Target, a CENP-V/GFA domain-containing protein from Phanerochaete: MSSTADSELTAAIPLWPEGAELKHYTGGCHCRQFRYRLTHPVFEEGQFEVVVCNCSFCTAHGKMNIYALENKFELLSNNVEELKLYQFHARVVEHYFCPTCGVQFLTKALGYVVVNARTVDGVDLMKLKIKHVDLRNT

Starting binder, a nanobody (VHH): EVQLVESGGGLVQAGGSLRLSCVASGITNFLKLMAWYRQPPGNERDWVATIVHEEQVFADSVKGRFTVSRDNAKNTLYLQMNSLEPEDTATYYCWDKEYKIWGQGTLVTVSS

In silico complex, binder last:
Amino acid sequence: MSSTADSELTAAIPLWPEGAELKHYTGGCHCRQFRYRLTHPVFEEGQFEVVVCNCSFCTAHGKMNIYALENKFELLSNNVEELKLYQFHARVVEHYFCPTCGVQFLTKALGYVVVNARTVDGVDLMKLKIKHVDLRNT
Amino acid sequence: EVQLVESGGGLVQAGGSLRLSCVASGITNFLKLMAWYRQPPGNERDWVATIVHEEQVFADSVKGRFTVSRDNAKNTLYLQMNSLEPEDTATYYCWDKEYKIWGQGTLVTVSS
């Protein structure tokens, strides 16, 4: 694993604008075994870009990424240890799935969480502002 | 040009404390996201802590023992390391997101 891989991951995370209006979101997996709370800038009406990258992992899982410091995310019903963990390149990147319904809603890396916006309660995908990133060769 | 210079490393006994500094020069505004990394002898560089605006996050291995602070007037980032263990022995680097630059590193050796 490259000694610079961790800094490249952190460099790719969007900074929240100072003074951004924050909202408390809830969400979870399809079977509702895992429920979470997330504090994030308002995004569901296009106020904040949601990242869609075309790398093989994100494409396969339909990821629509929003990013937060880990203290902005809380599992409400169970512990993260009860999720199924998947890692493939950088071992500091932890992808978590519901072991029952297979929904991928949480990735953890370097003090951040990456939440799949598709799993946020009440999100209308047609209203999201999407930033497309080309990482196909990753 | 923008440069980061770490200092404050040295030899310390287990259980001791040490404060590292990272001075940023050549900037016009304070840096919004900075991080500390460490490279143990013979190992890969590992993330230690990040400060973004006024918030801090830490690797699990250092939570409760390390703190980060900064002095914007001096463009200096600090890493306060307490309850040091031999496993904390490493070269410590600061890093900046805006310019994507590293400092030269400062060696911390924790003896048993």
């Amino acid at each position: 694993m490259s000694s610079t891989a961790d800094s490249e991951l952190t460099a790719a995370i969007p900074l929240w604008p100072e003074g951004a209006e924050l909202k408390h979101y809830t969400g979870g997996c399809h079977c509702r075994q895992f429920r979470y709370r997330l504090t994030h800038p308002v995004f569901e009406e296009g106020q904040f870009e949601v990242v869609v990258c075309n790398c093989s992992f994100c494409t396969a899982h339909g990821k629509m990424n929003i990013y937060a410091l880990e203290n902005k995310f809380e599992l409400l019903s169970n512990n993260v240890e009860e999720l199924k963990l998947y890692q493939f390149h950088a071992r500091v990147v932890e992808h978590y799935f519901c072991p029952t319904c297979g929904v991928q809603f949480l990735t953890k890396a370097l003090g951040y969480v990456v939440v799949n916006a598709r799993t946020v309660d009440g999100v209308d995908l047609m209203k999201l502002k999407i930033k497309h990133v080309d990482l196909r060769n990753t | 040009e923008v440069q980061l210079v770490e200092s404050g490393g040295g030899l310390v006994q287990a259980g001791g404390s040490l404060r590292l500094s990272c001075v940023a020069s050549g900037i016009t505004n304070f840096l919004k996201l900075m991080a500390w990394y460490r490279q143990p002898p013979g190992n890969e560089r590992d993330w230690v802590a990040t400060i973004v605006h006024e918030e801090q996050v830490f690797a699990d291995s250092v939570k409760g023992r390390f703190t980060v602070s900064r002095d914007n007037a001096k463009n200096t980032l600090y890493l306060q390391m307490n309850s040091l263990e031999p496993e904390d022995t490493a070269t410590y680097y600061c890093w900046d997101k805006e310019y994507k630059i590293w400092g030269q590193g400062t060696l911390v050796t924790v003896s048993s």

The site includes the target's helical S7, T10 and A11, a loop running through I13, L15 and E18, strand residue L69 followed by helical E70 to K72, and nearby L110, G111 and Y112. The binder meets it with all three CDR loops and some framework. Residues are numbered sequentially along each chain, without an antibody numbering scheme.

All structures and outcomes here are computed rather than measured. Each round mutates the template, the best design so far, beginning with the starting binder.

## Round 1: V57N

With V57N in place, the target is predicted to be engaged far worse than by the template. The binder's V57, in CDR2, rests against target L69 and G111, whereas the variant finds no reliable binding arrangement. A polar amide plausibly suits this nonpolar spot poorly.

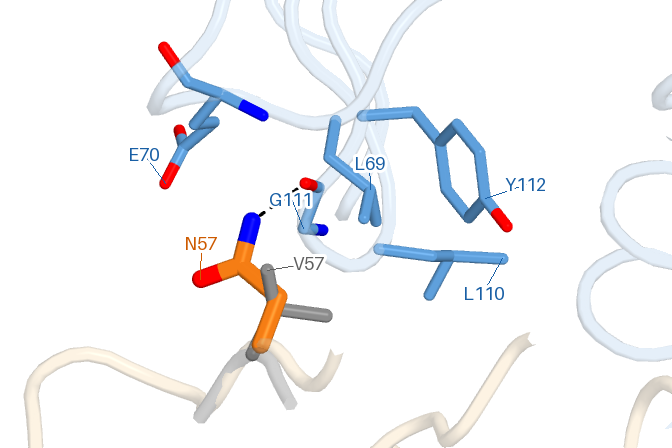
V57N near target L69 and G111, with the old side chain gray, the new one orange and target residues blue. Each close-up shows one of several predicted models, with close polar atoms joined by dashes; the discussion ignores those that don't recur across predictions.

## Round 2: L33F and K97V

The modelled interaction of the L33F, K97V variant loses strength against the template. In CDR1, F33 extends leucine's contact with target L15 to I13 and Y112. In CDR3, K97 hydrogen-bonds to the target backbone at A11 and I13, while V97 only grazes T10. Losing those bonds may outweigh the ring's gains, though the mutations are not separated.

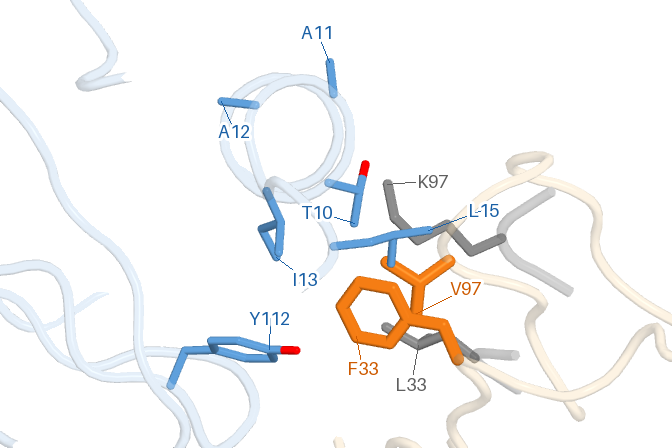
L33F and K97V near target A11, I13, L15 and Y112.

## Round 3: E55Q and W95L

For binding the target, E55Q with W95L presumably makes the binder far inferior to the template. No dependable complex emerges. E55 in CDR2 forms a salt bridge with target K72, which neutral glutamine cannot do. W95 in CDR3 covers target S7, T10 and A11 with a ring much broader than leucine. Either loss could matter.

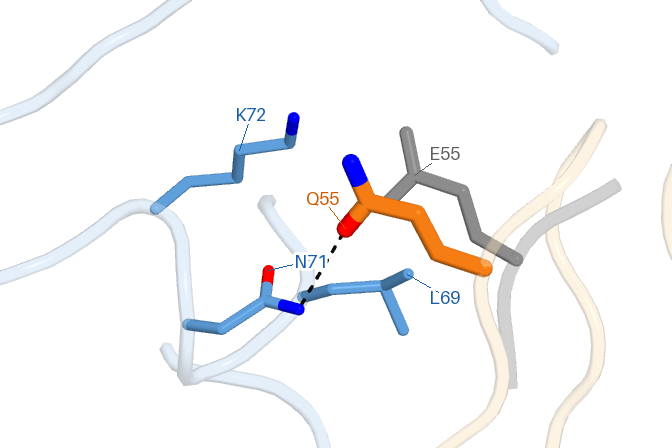
E55Q near target L69, N71 and K72.

## Round 4: K32L and V57E

Introducing K32L and V57E sharply decreases predicted affinity. The template's K32, in CDR1, leans on target L15, but the variant's placement is too uncertain to assign contacts. Glutamate at 57 would bring a charge against target L69 and close to E70. That echoes round 1, although K32L may contribute.

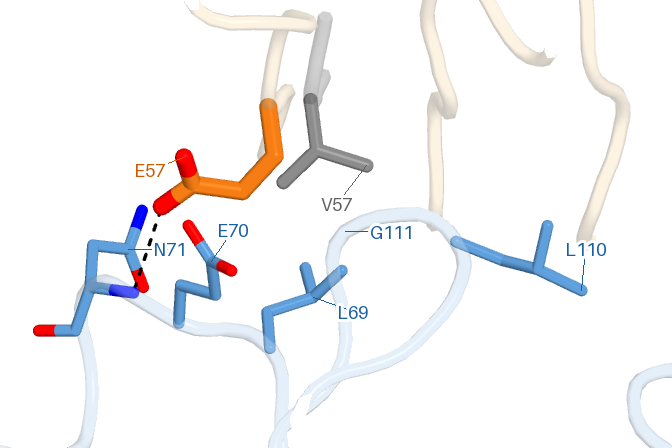
V57E near target L69, E70 and G111.

## Round 5: K100R

The call for K100R is that predicted binding goes up. In CDR3, K100 only brushes target A11, while R100 settles against it. Arginine's longer reach and flat guanidinium group probably offer more surface to this small helical residue. K100R enters the template.

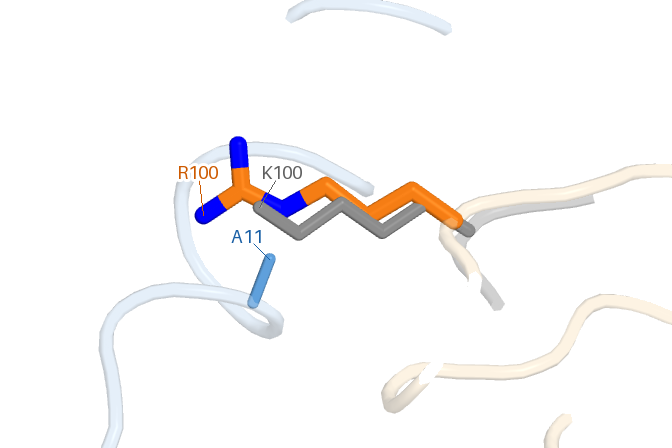
K100R beside target A11.

## Round 6: L33W and K97I

The L33W, K97I variant is expected to lose much of its affinity. The template's L33 touches target T10 and L15, and K97 bonds to the backbone at A11 and I13. Tryptophan may crowd the former site, and isoleucine's side chain cannot donate hydrogen bonds. With no trustworthy complex, both explanations remain tentative.

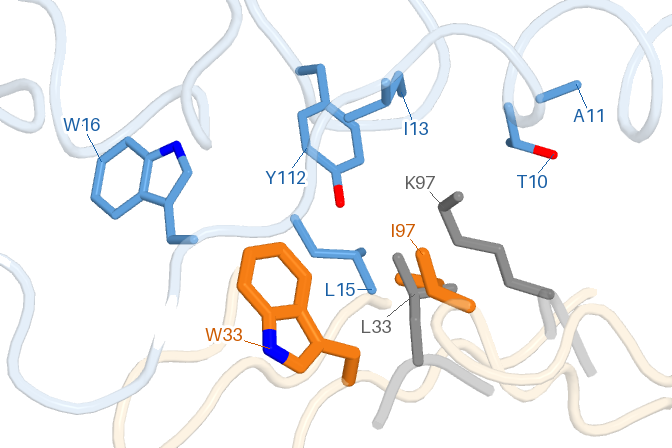
L33W and K97I near target T10, A11, I13 and L15.

## Round 7: L33G and W95G

With L33G and W95G in place, the target is predicted to be engaged far worse. Neither glycine keeps a stable contact, leaving target S7, T10, A11 and L15 without these side chains. The binder shifts, gaining contacts with target L110 while K97 loses its bond to A11. The new contacts apparently cannot replace so much hydrophobic surface.

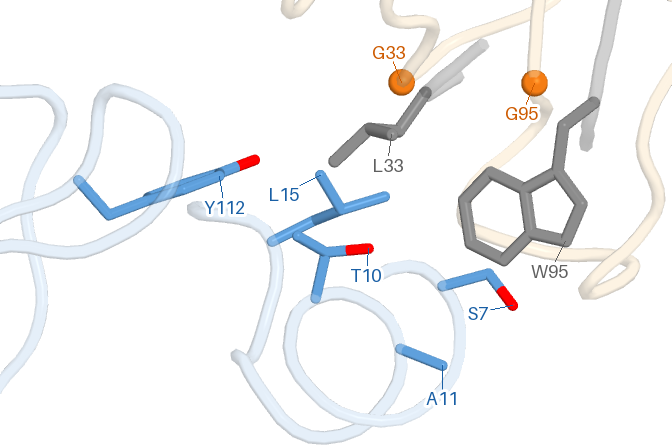
L33G and W95G near target S7, T10, A11 and L15.

## Round 8: R100H

The computed interaction of the R100H variant loses strength against the template. Histidine still touches target A11, but the binder's H53 loses its hold on target W16 and E18. The local contacts do not explain this distant change, and R100 stays.

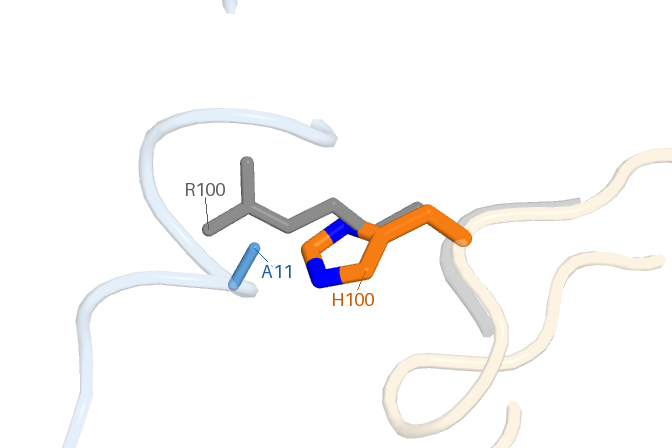
R100H beside target A11.

## Round 9: H53Y and E55D

H53Y with E55D presumably makes the binder superior to the template. In CDR2, Y53 keeps histidine's hydrogen bond to the target's W16 backbone and its contact with E18. D55 keeps both the L69 contact and the K72 salt bridge. A larger ring or shorter acid may fit more snugly, but the unchanged partners do not explain the gain. Both mutations are carried forward.

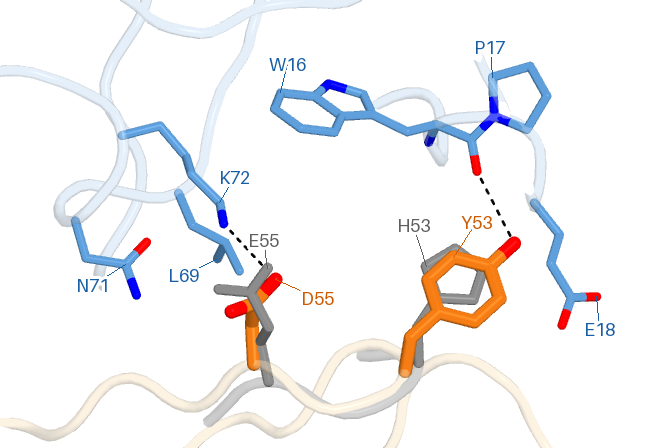
H53Y and E55D near target W16, E18, L69 and K72.

## Round 10: L33N and F58Y

Introducing L33N and F58Y leaves predicted affinity about unchanged. N33 trades leucine's contacts with target T10 and L15 for a hydrogen bond to Y112, while CDR2 position 58 only skims target E70 with either ring. The binder's D55 gains a bond to target N71, and other contacts slip. Gains and losses seem to balance, and neither mutation is kept.

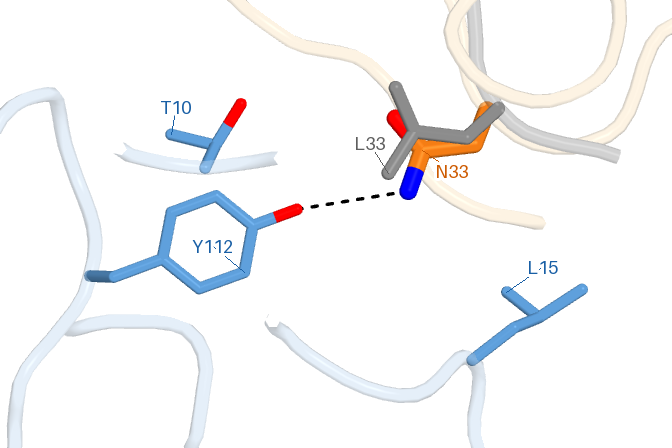
L33N near target T10, L15 and Y112.

## Round 11: Y53I and D55N

The call for Y53I with D55N is that predicted binding goes far down. I53 gives up tyrosine's contacts with target W16 and E18. N55 still touches target L69 but loses the K72 salt bridge. Asparagine is about aspartate's size, which points to charge, although losing the ring could matter as much.

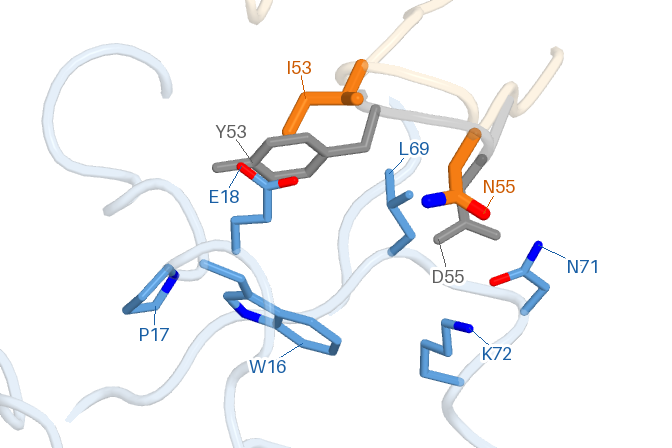
Y53I and D55N near target W16, E18, L69 and K72.

## Round 12: N29S and K97V

The N29S, K97V variant is expected to lose affinity heavily. CDR1 position 29 has no lasting target contact before or after. V97 touches target T10 but gives up lysine's backbone bonds at A11 and I13 and its contact with L15. K97V is the likelier cause, consistent with rounds 2 and 6.

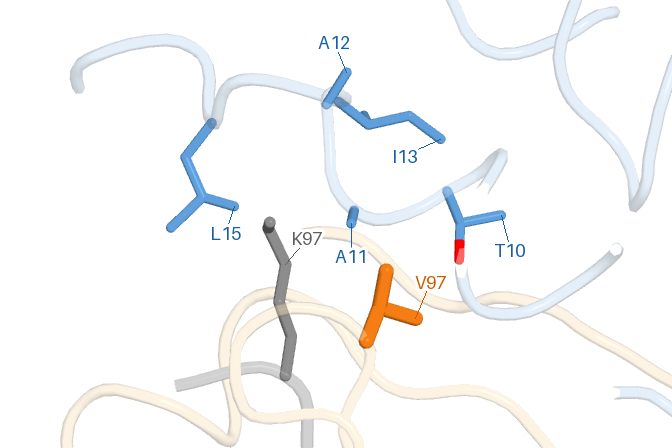
K97V near target T10, A11, I13 and L15.

## Round 13: V52A and I101L

With V52A and I101L in place, the target is predicted to be engaged far worse. V52 in CDR2 lies against target L69, which alanine scarcely reaches. CDR3 position 101 stays clear of the target either way. A gap beside L69 is a plausible cause, though I101L could affect the loop's shape.

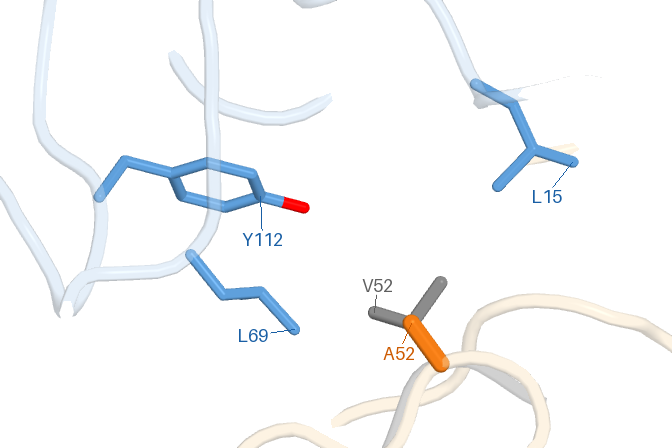
V52A near target L15, L69 and Y112.

## Round 14: Y53K and D55L

The modelled interaction of the Y53K, D55L variant is much weaker than the template's. No credible arrangement is found. Lysine removes the ring beside target W16 and E18, and leucine cannot pair with target K72. Any attraction between K53 and E18 appears insufficient to compensate.

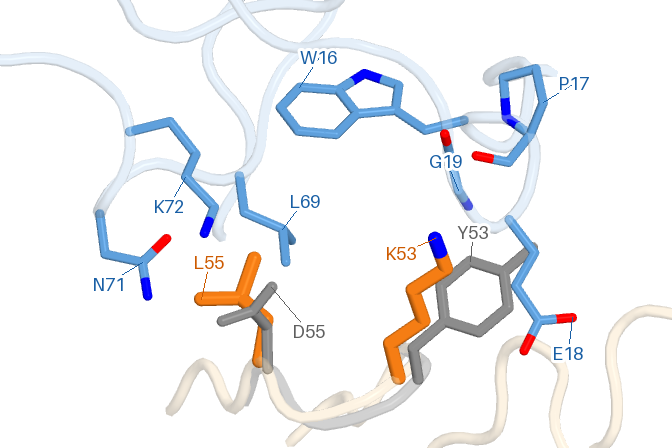
Y53K and D55L laid onto the template's pose, near target W16, E18 and K72.

## Round 15: K32I and V57A

K32I with V57A presumably makes the binder superior to the template. I32 keeps the contact with target L15, now using a wholly hydrophobic side chain. A57 retains valine's contacts with target L69, E70 and G111. The binder's D55 exchanges its L69 contact for a hydrogen bond to target N71, perhaps because alanine lets CDR2 settle differently. Neither mutation can be credited alone, and both enter the template.

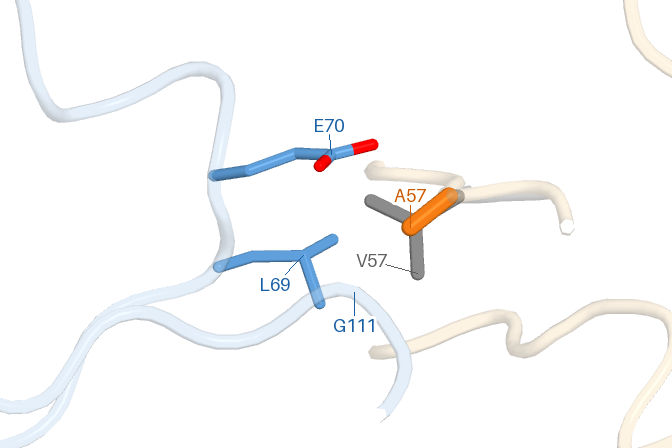
V57A near target L69, E70 and G111.

## Round 16: W95L

Introducing W95L greatly decreases predicted affinity. Tryptophan spans target S7, T10 and A11, while leucine only grazes S7. The binder's Y37 also loses its bond to the S7 backbone. This single mutation suggests that the helix needs a broad ring, in agreement with rounds 3 and 7.

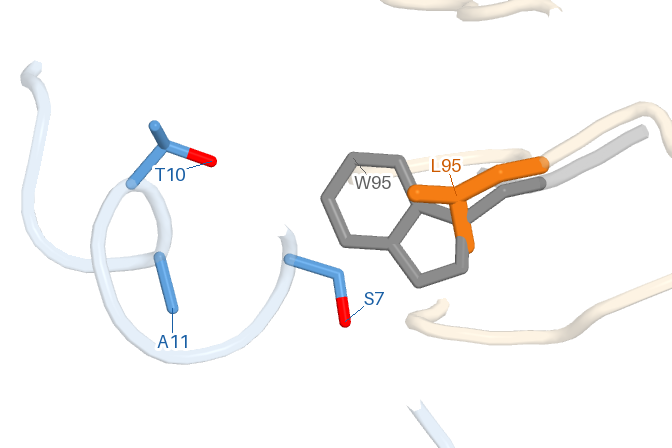
W95L near target S7, T10 and A11.

## Round 17: V52W

The call for V52W is that predicted binding goes far down. Valine lightly touches target L15, L69 and Y112, whereas tryptophan presses against I13, L15, W16, A68 and L69. Meanwhile, the binder's L33 loses target T10 and Y37 loses S7. The ring probably wedges the partners apart, so added local contact costs contact elsewhere.

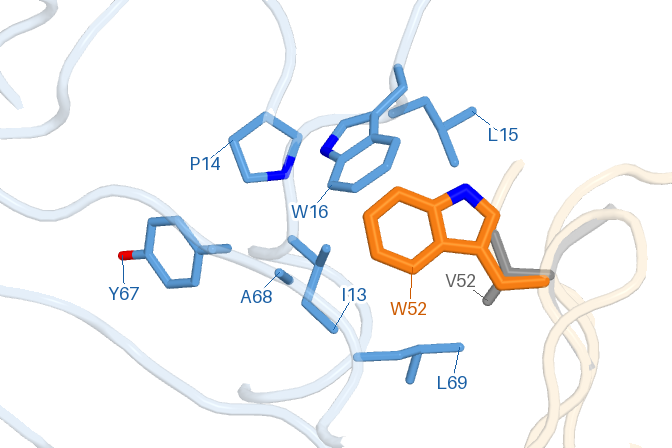
V52W near target I13, L15, W16, A68 and L69.

## The final design

The best design comes from round 15 and carries K32I, H53Y, E55D, V57A and K100R. Its predicted binding is far better than the starting binder's, and its interface is modelled with confidence.

Final sequence: EVQLVESGGGLVQAGGSLRLSCVASGITNFLILMAWYRQPPGNERDWVATIVYEDQAFADSVKGRFTVSRDNAKNTLYLQMNSLEPEDTATYYCWDKEYRIWGQGTLVTVSS

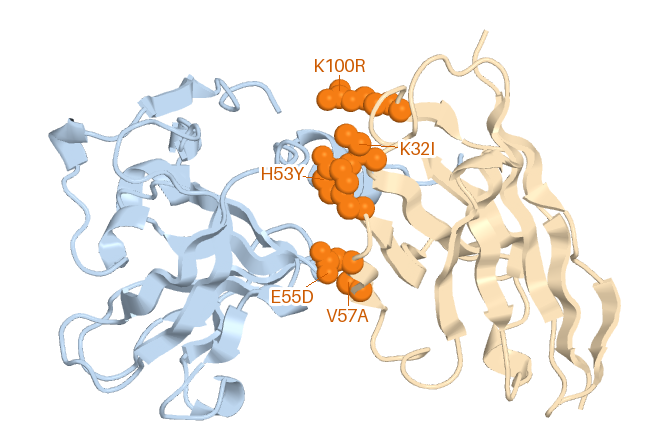
The final complex, with the target pale blue, the binder pale orange and side chains that differ from the start as orange spheres.

Along the target's S7 to I13 stretch, the predictions favor a broad ring at binder position 95, a long hydrogen-bond donor like lysine at 97, and arginine at 100. Around target L15 they favor I32 and L33, though a design with asparagine at 33 does about as well.

In CDR2, they favor tyrosine at 53 beside target W16 and E18, an acid at 55 for K72, and modest nonpolar residues against L69: valine at 52 and alanine at 57. Framework residues complete the interface, with Y37 and W102 at target S7, W47 at L110 and G111, and K63 paired with E70, though none is mutated here.

The predictions argue against shrinking W95, placing an amide or acid at 57, and making position 52 much larger. With less certainty, since these mutations come in pairs, they also disfavor shrinking 52, replacing K97 with a branched hydrophobic residue, removing the ring at 53 and neutralizing 55.